Target, the ubiquinol-cytochrome C chaperone of a Pseudomonadota bacterium: MLTWLRARSRSGRTAAELYGSIVTAARREIFYSELGVPDTPDGRFAMLALHMYLVLERLQEEGPEGQKLSRALVERFVTDIDDCMRELGVGDLTVPRKVKKAAGALYDWSAQFRQAKTAGGETALADAVKRCLLPPEADSRAPKVLATYICEEERRFREHPATALLAGKIAFSAVDLGPEFTDAHRARLDP

Starting binder: MNWKFLLAEVILKYLEEDEEYPGLKNSPFVPAFLRAFESYKNGRFTEEAEELLPRFFRFFMDFR

The predicted pose of the binder on its target:
Amino acid sequence: MLTWLRARSRSGRTAAELYGSIVTAARREIFYSELGVPDTPDGRFAMLALHMYLVLERLQEEGPEGQKLSRALVERFVTDIDDCMRELGVGDLTVPRKVKKAAGALYDWSAQFRQAKTAGGETALADAVKRCLLPPEADSRAPKVLATYICEEERRFREHPATALLAGKIAFSAVDLGPEFTDAHRARLDP
Amino acid sequence: MNWKFLLAEVILKYLEEDEEYPGLKNSPFVPAFLRAFESYKNGRFTEEAEELLPRFFRFFMDFR
């Protein structure tokens, strides 16, 4: 029993590939450089949780194979958070509490996103994104950009072939910043 | 399936072996949640299971 999580973290080449795609998507510079997500462990976790939400929501539409893959993704998420905390020097006795908090955040933010969409669509989702993922000093336009990104990715995922998804193949779209961010981006590149 | 049940199960198993949570196995809520989840997997008692899920997360966030 004590080795349960470690043994499970080595399973599933498909889950490993899919989780790697999630992490890669969450690390894209645009979130930090353009949207003002802090490039800190907390900000990186927020983007990881967002992309976990997108994939897990899509996988729950699939049958037993989707459930199997979802479980493996969640196991990798828990293991990855544990590993990251230890690499940051968090004491062994403190790590379980922090992993518990990370899982709680993934649950809570995901529940708020789903509730927001049901209650008030993309506008309500932007409010939930602001509350859950972004510090007060983030760009005031970032909640709407991220809410649009979430809604567009959900739409695209519904059109993505289930066979490819269940084989661990997924691609995330570019984040659409809109015209006003294009002007800000250009100014930042021309200091 | 609501993937949040899978998250709950995974984090419960992760914490169950942790010596910092000695009362977890003796909590009546954990066995009740696991029984509800087993029924949920078979398409039974889904409303009851869905109602337990936020209570499970509140329990774990408050557990010492």

The site is mostly helical, with hydrophobic target residues such as V74, V78, A103, L106 and Y107 among polar ones such as Q60, R71, D82 and K100. The binder meets it mainly through helix 1, with help from helix 3. Every structure and binding effect here is computed, not measured. Mutations are always in the binder, and the reference is the best design so far, initially the starting binder.

## Trial 1

Q: Does Y14Q+F45A give the target a stronger partner than the reference?

A: No, a much weaker one is predicted. In helix 1, Q14 keeps the hydrogen bond to target D82 but loses the tyrosine's packing against target V78, P96 and V99. That lost cover may be costly, although F45A, in a loop away from the target, could also disturb the fold.

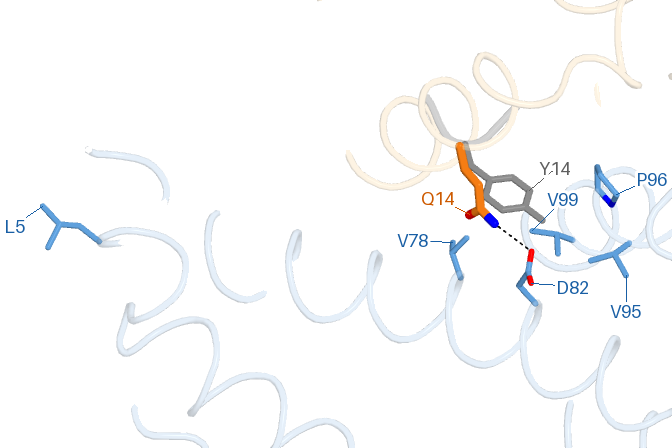
Y14Q near target V78, D82, P96 and V99, with the old side chain gray, the new one orange and target residues blue. The close-ups each come from a single predicted structure, whose polar contacts are dashed; some don't hold up in repeat predictions, and the text doesn't count them.

## Trial 2

Q: What would you expect L7V+K13L to do to binding strength?

A: Probably weaken it greatly. Binder L7, in helix 1, reaches target V74, A103, L106 and Y107. The shorter valine reaches only the first two, probably leaving a hydrophobic hollow underfilled. The new L13 only grazes the target.

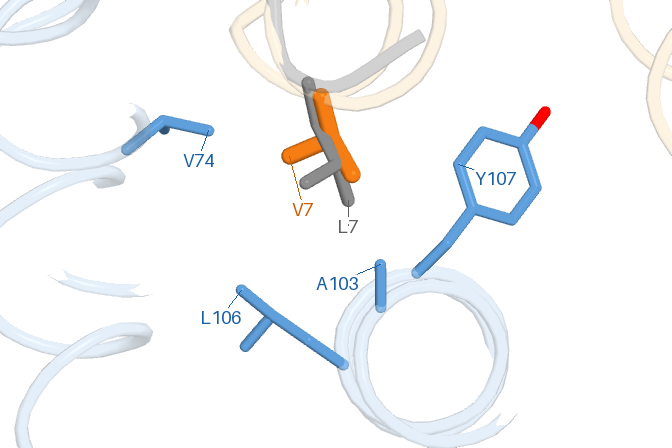
L7V beside target V74, A103, L106 and Y107.

## Trial 3

Q: What is the binding outcome of F37L+L53A?

A: A large predicted reduction. Alanine in helix 3 nearly gives up the packing of binder L53 on target Y107, and position 37, in helix 2, loses a faint touch on target R71. Both side chains shrink, which may also loosen the binder's core.

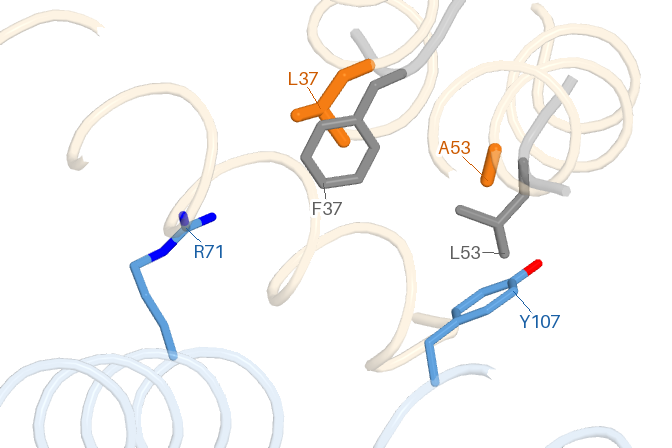
L53A and F37L with target R71 and Y107.

## Trial 4

Q: Does I11K+Y14F+E20K+P54D gain or lose affinity?

A: It loses heavily in the prediction. No reliable pose emerges, so the new contacts are unknown. One suspect is the positive charge replacing binder I11, which packs against target V99, A103 and the already positive K100.

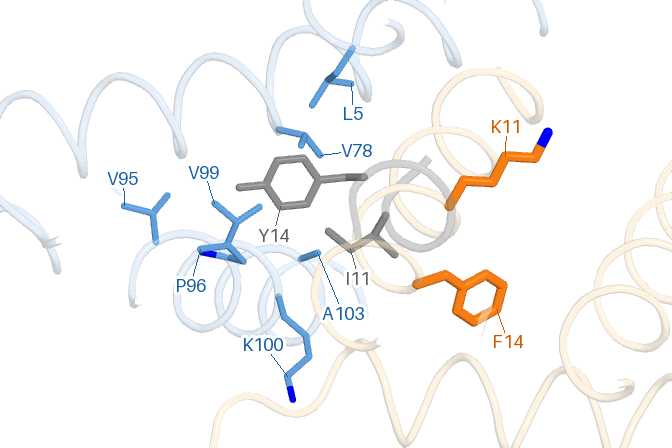
Y14F and I11K, laid onto the reference pose, near target V78, V99, K100 and A103.

## Trial 5

Q: Could you check whether I11L+F57Y makes a stronger partner?

A: The prediction is an equivalent one, so the reference stays. Binder L11 keeps target K100 and A103 while letting go of V99, and Y57 in helix 3 packs on target Y107 as phenylalanine does. These conservative swaps seem to preserve enough of the fit.

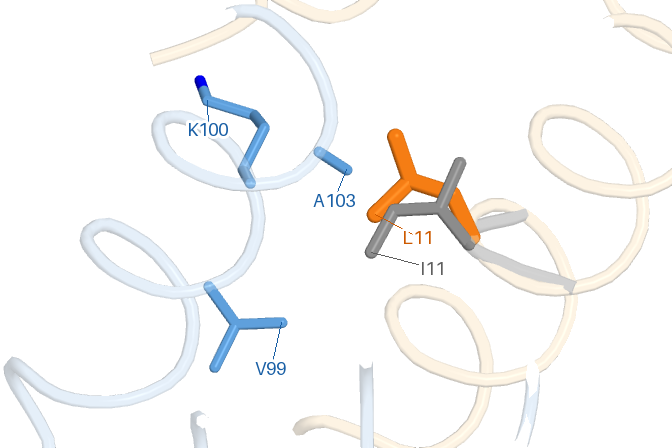
I11L beside target V99, K100 and A103.

## Trial 6

Q: How would you expect Y14D+E17K+E20M+Y21H to affect binding?

A: It probably weakens it sharply. Binder D14 trades packing and a hydrogen bond for a negative charge beside target D82, a likely repulsion. Binder K17 loses the glutamate's contacts with target M1 and L2, and H21 makes no lasting contact. The new M20 still meets target L93.

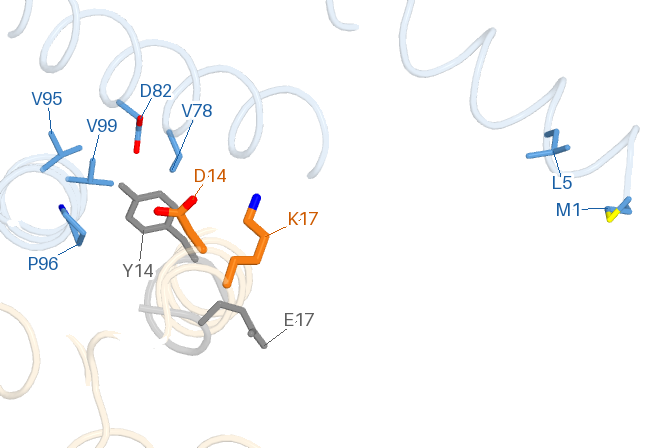
Y14D and E17K near target M1, V78, D82 and P96.

## Trial 7

Q: What is the binding outcome of M1S+V10A+E17K+S27E?

A: A predicted reduction. Binder S1 loses the backbone hydrogen bond to target Q60 and the packing on Q67. In helix 1, A10 keeps target V74 and E75 but misses W4 and V78, and K17 again loses contact. A new salt bridge from binder K13 to target E75 apparently cannot compensate.

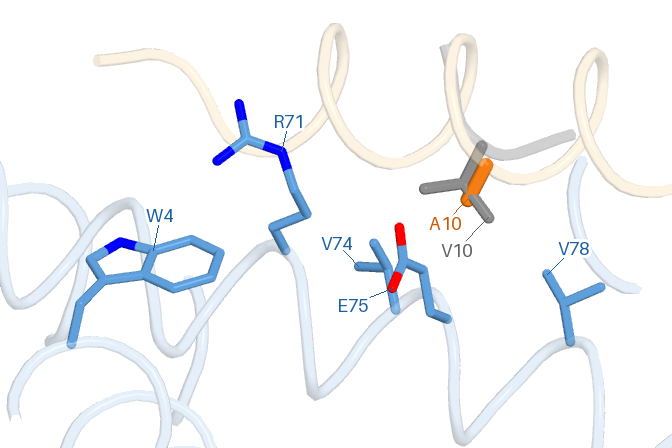
V10A among target W4, V74, E75 and V78.

## Trial 8

Q: Does V10R+Y14L+E20V+M61Y gain or lose affinity?

A: It is predicted to lose a great deal, and the model cannot place it with confidence. A long, charged arginine may fit poorly where binder V10 nestles against target V74 and V78. Leucine at 14 also lacks the hydroxyl that bonds to target D82.

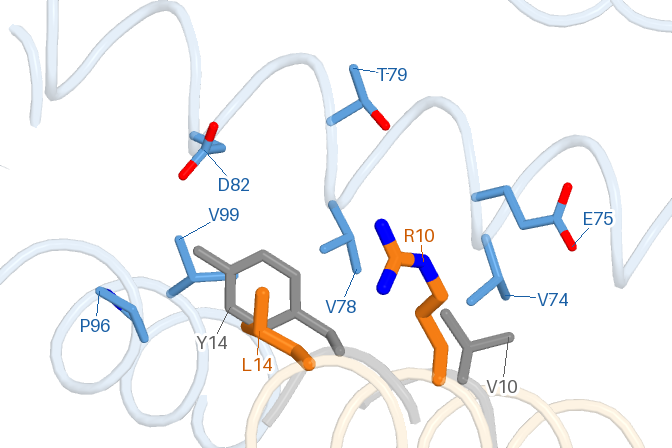
Y14L and V10R near target V74, E75, V78 and D82.

## Trial 9

Q: Does D18N+F37H give the target a stronger partner?

A: No, a weaker one is predicted. Binder N18, in the loop after helix 1, still packs on target P96, and H37 loses only a glancing contact with target R71. The contacts do not explain the decline.

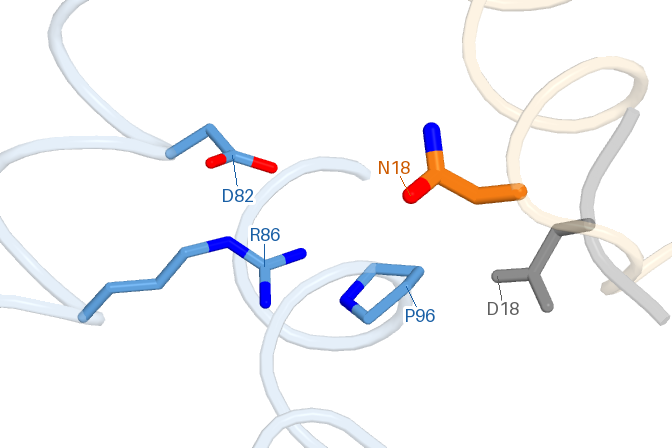
D18N near target D82, R86 and P96.

## Trial 10

Q: What would you expect L7V+E9Q+D18E+M61Y to do to binding?

A: Probably weaken it greatly. Binder V7 now reaches only target V74, and Q9 reduces a salt bridge with target R71 to a hydrogen bond. Binder E18 pairs with target R86 but sits near the like-charged D82, while Y61 bonds to the backbone of target G104. Both L7V variants fare badly, though neither isolates that mutation.

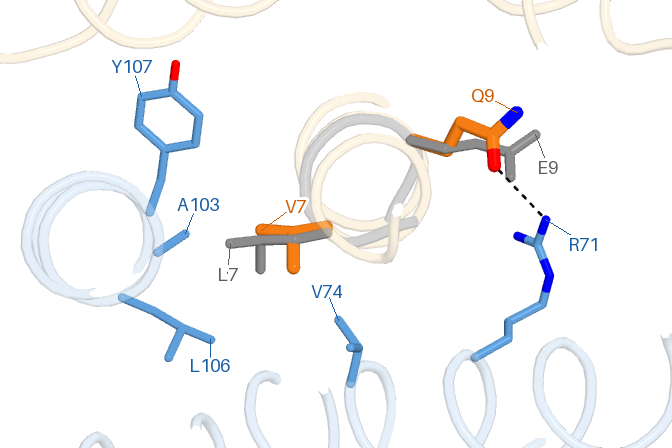
L7V and E9Q with target R71, V74, A103, L106 and Y107.

## Trial 11

Q: What is the binding outcome of L7F+Y14W+F57I+F63E?

A: A large predicted reduction. Binder F7 keeps the leucine's partners and adds target F77, and I57 still meets target Y107. However, W14 packs without the hydrogen bond to target D82, and E63, in the tail, loses a backbone bond to target K100. Lost bonds or crowding by larger rings may outweigh the added contact.

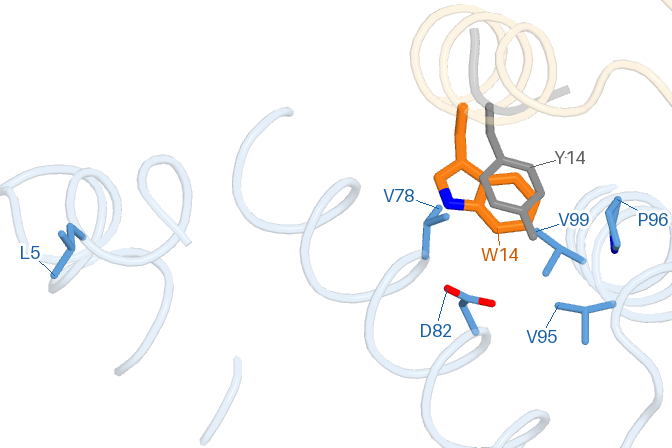
Y14W beside target V78, D82, P96 and V99.

## Trial 12

Q: Does W3D+L6F+E17D+E20F gain or lose affinity?

A: The model has it losing badly, with no dependable pose. In the reference, binder W3 lies against target L56, Q60, L106 and S110 and hydrogen-bonds to E57. A small, negative aspartate could neither cover that patch nor suit the nearby acid. Phenylalanine may also crowd the spot where binder L6 meets target Q67, S70 and R71.

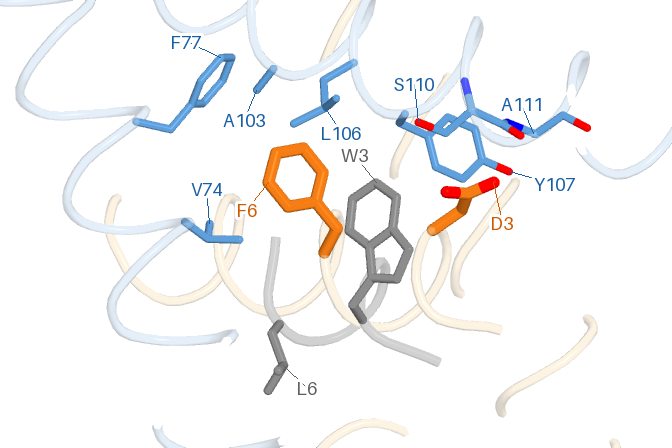
W3D and L6F, laid onto the reference pose, with target V74, L106, Y107 and S110.

## Trial 13

Q: Does I11L+Y14Q+D18Y+F57M give the target a stronger partner?

A: Yes, a stronger one is predicted, and it becomes the reference. Binder Y18 takes over the hydrogen bond to target D82 and packs on P96, while Q14 rests on target V78. Binder L11 meets target K100 and A103, and M57 keeps target Y107. Nearby, binder E20 and Y21 gain packing on target P96 and K100, respectively.

Y14Q also appears in trial 1, but here a new tyrosine assumes part of the old one's job, and F45 is intact. Either could explain the difference.

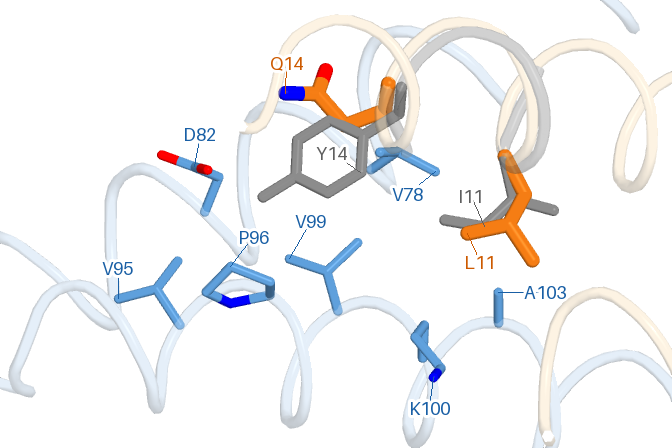
Y14Q and I11L near target V78, D82, P96, K100 and A103.

## Trial 14

Q: What would you expect K41R+F60L to do to binding?

A: Probably strengthen it, so both mutations join the reference. In helix 3, L60 makes a backbone hydrogen bond to target K100, which F60 only brushes in the outgoing reference. Leucine may let the main chain settle better. Position 41, in helix 2, has no lasting target contact before or after, but an indirect contribution remains possible.

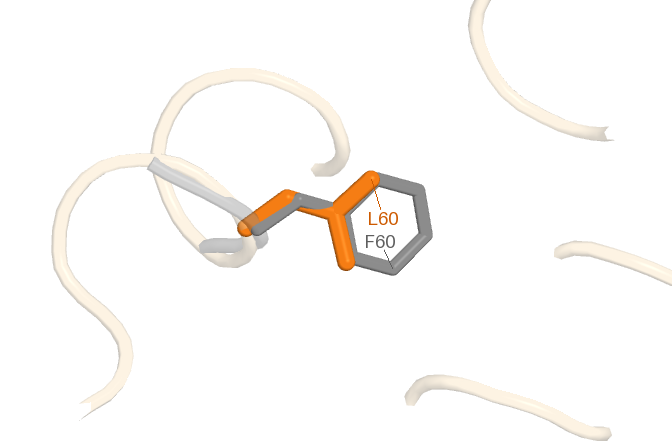
F60L, with no target residue near enough to be drawn.

## Trial 15

Q: What is the binding outcome of M1S+R64V?

A: A predicted reduction. Serine again loses the backbone bond to target Q60 and the packing on Q67. Binder position 64 has no lasting target contact in either form, so the loosened N-terminus is the likelier cause.

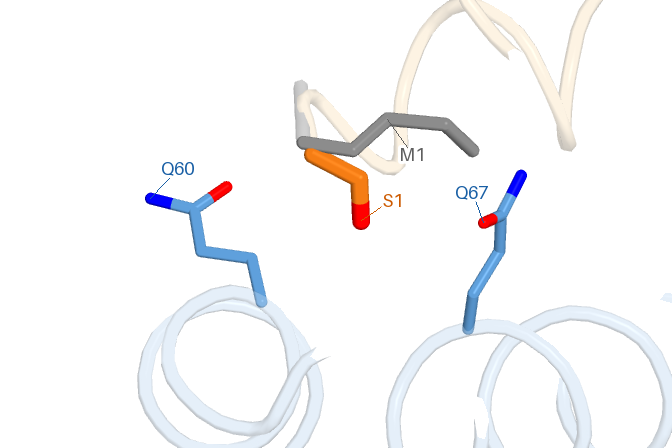
M1S beside target Q60 and Q67.

## Trial 16

Q: Does M1H+W3Y+E20D+M61L gain or lose affinity?

A: It loses predicted affinity. Binder H1 and L61 retain their predecessors' contacts. Binder Y3 still hydrogen-bonds to target E57 but no longer reaches L106 or S110, and the shorter D20 lets go of target P96. Reduced reach is a plausible cause, as is the lost bond between binder L60 and target K100.

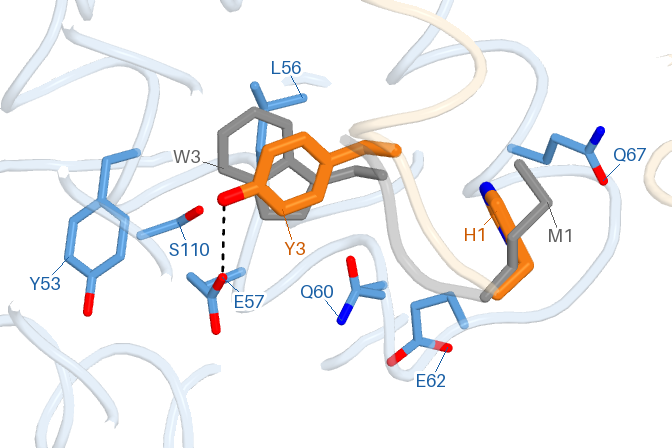
W3Y and M1H near target L56, E57, Q60, Q67 and S110.

## Trial 17

Q: Does L15I+E20R+Y21H+L60I make a stronger partner?

A: No, a much weaker one is predicted. Binder I15 still packs on target K100, but R20 and H21 lose the loop's hold on target L93, P96 and K100. The backbone bonds from binder positions 60 and 61 to target K100 also disappear, perhaps because isoleucine, branched close to the backbone, sits less well in helix 3.

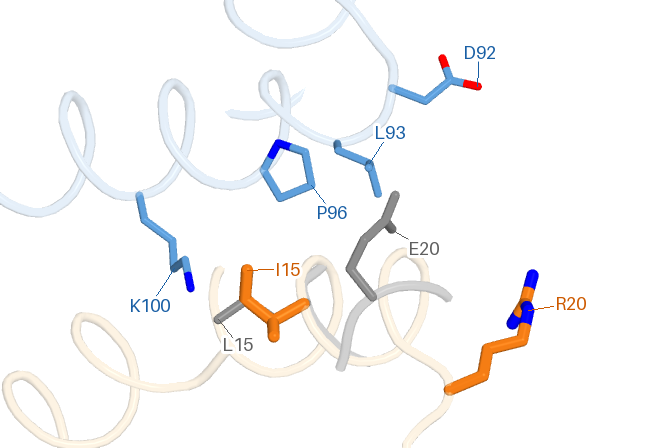
L15I and E20R near target D92, L93, P96 and K100.

## The final design

The best design comes from trial 14 and carries I11L+Y14Q+D18Y+K41R+F57M+F60L. It is predicted to bind far better than the starting binder, with a confidently modelled interface.

Final binder: MNWKFLLAEVLLKQLEEYEEYPGLKNSPFVPAFLRAFESYRNGRFTEEAEELLPRFMRFLMDFR

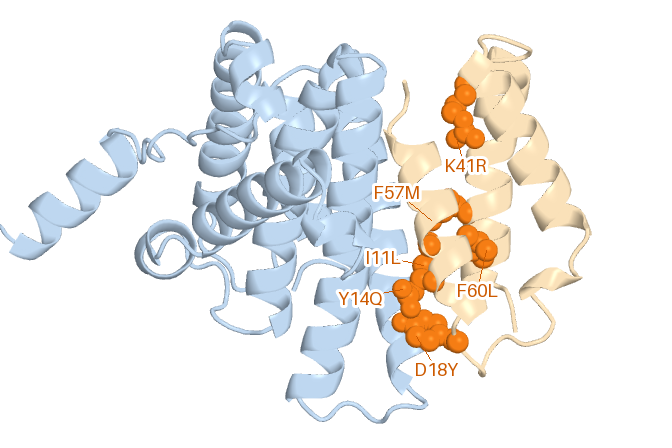
The final complex, with the target pale blue, the binder pale orange and side chains changed from the start as orange spheres.

## What this target wants

Every trial combines mutations, so individual preferences are inferences. The predictions favor a hydrophobic face on binder helix 1: tryptophan at 3 spanning target L56 and L106, leucine at 7 against target V74, L106 and Y107, valine at 10, and leucine or isoleucine at 11. Around it, they favor keeping binder M1 at target Q60 and Q67, and binder E9 paired with target R71.

Farther along, they favor a tyrosine that bonds to target D82 and packs on P96, supplied from binder position 18 in the best design, with binder E20 and Y21 alongside. Helix 3 does best with binder L53 and M57 against target Y107, and with leucine at 60, where the backbone joins that of positions 61 and 63 in bonding to target K100.

The predictions argue against shrinking binder positions 1, 3, 7 or 53, putting charges at 3, 10 or 11, and placing a negative charge at 14 beside target D82.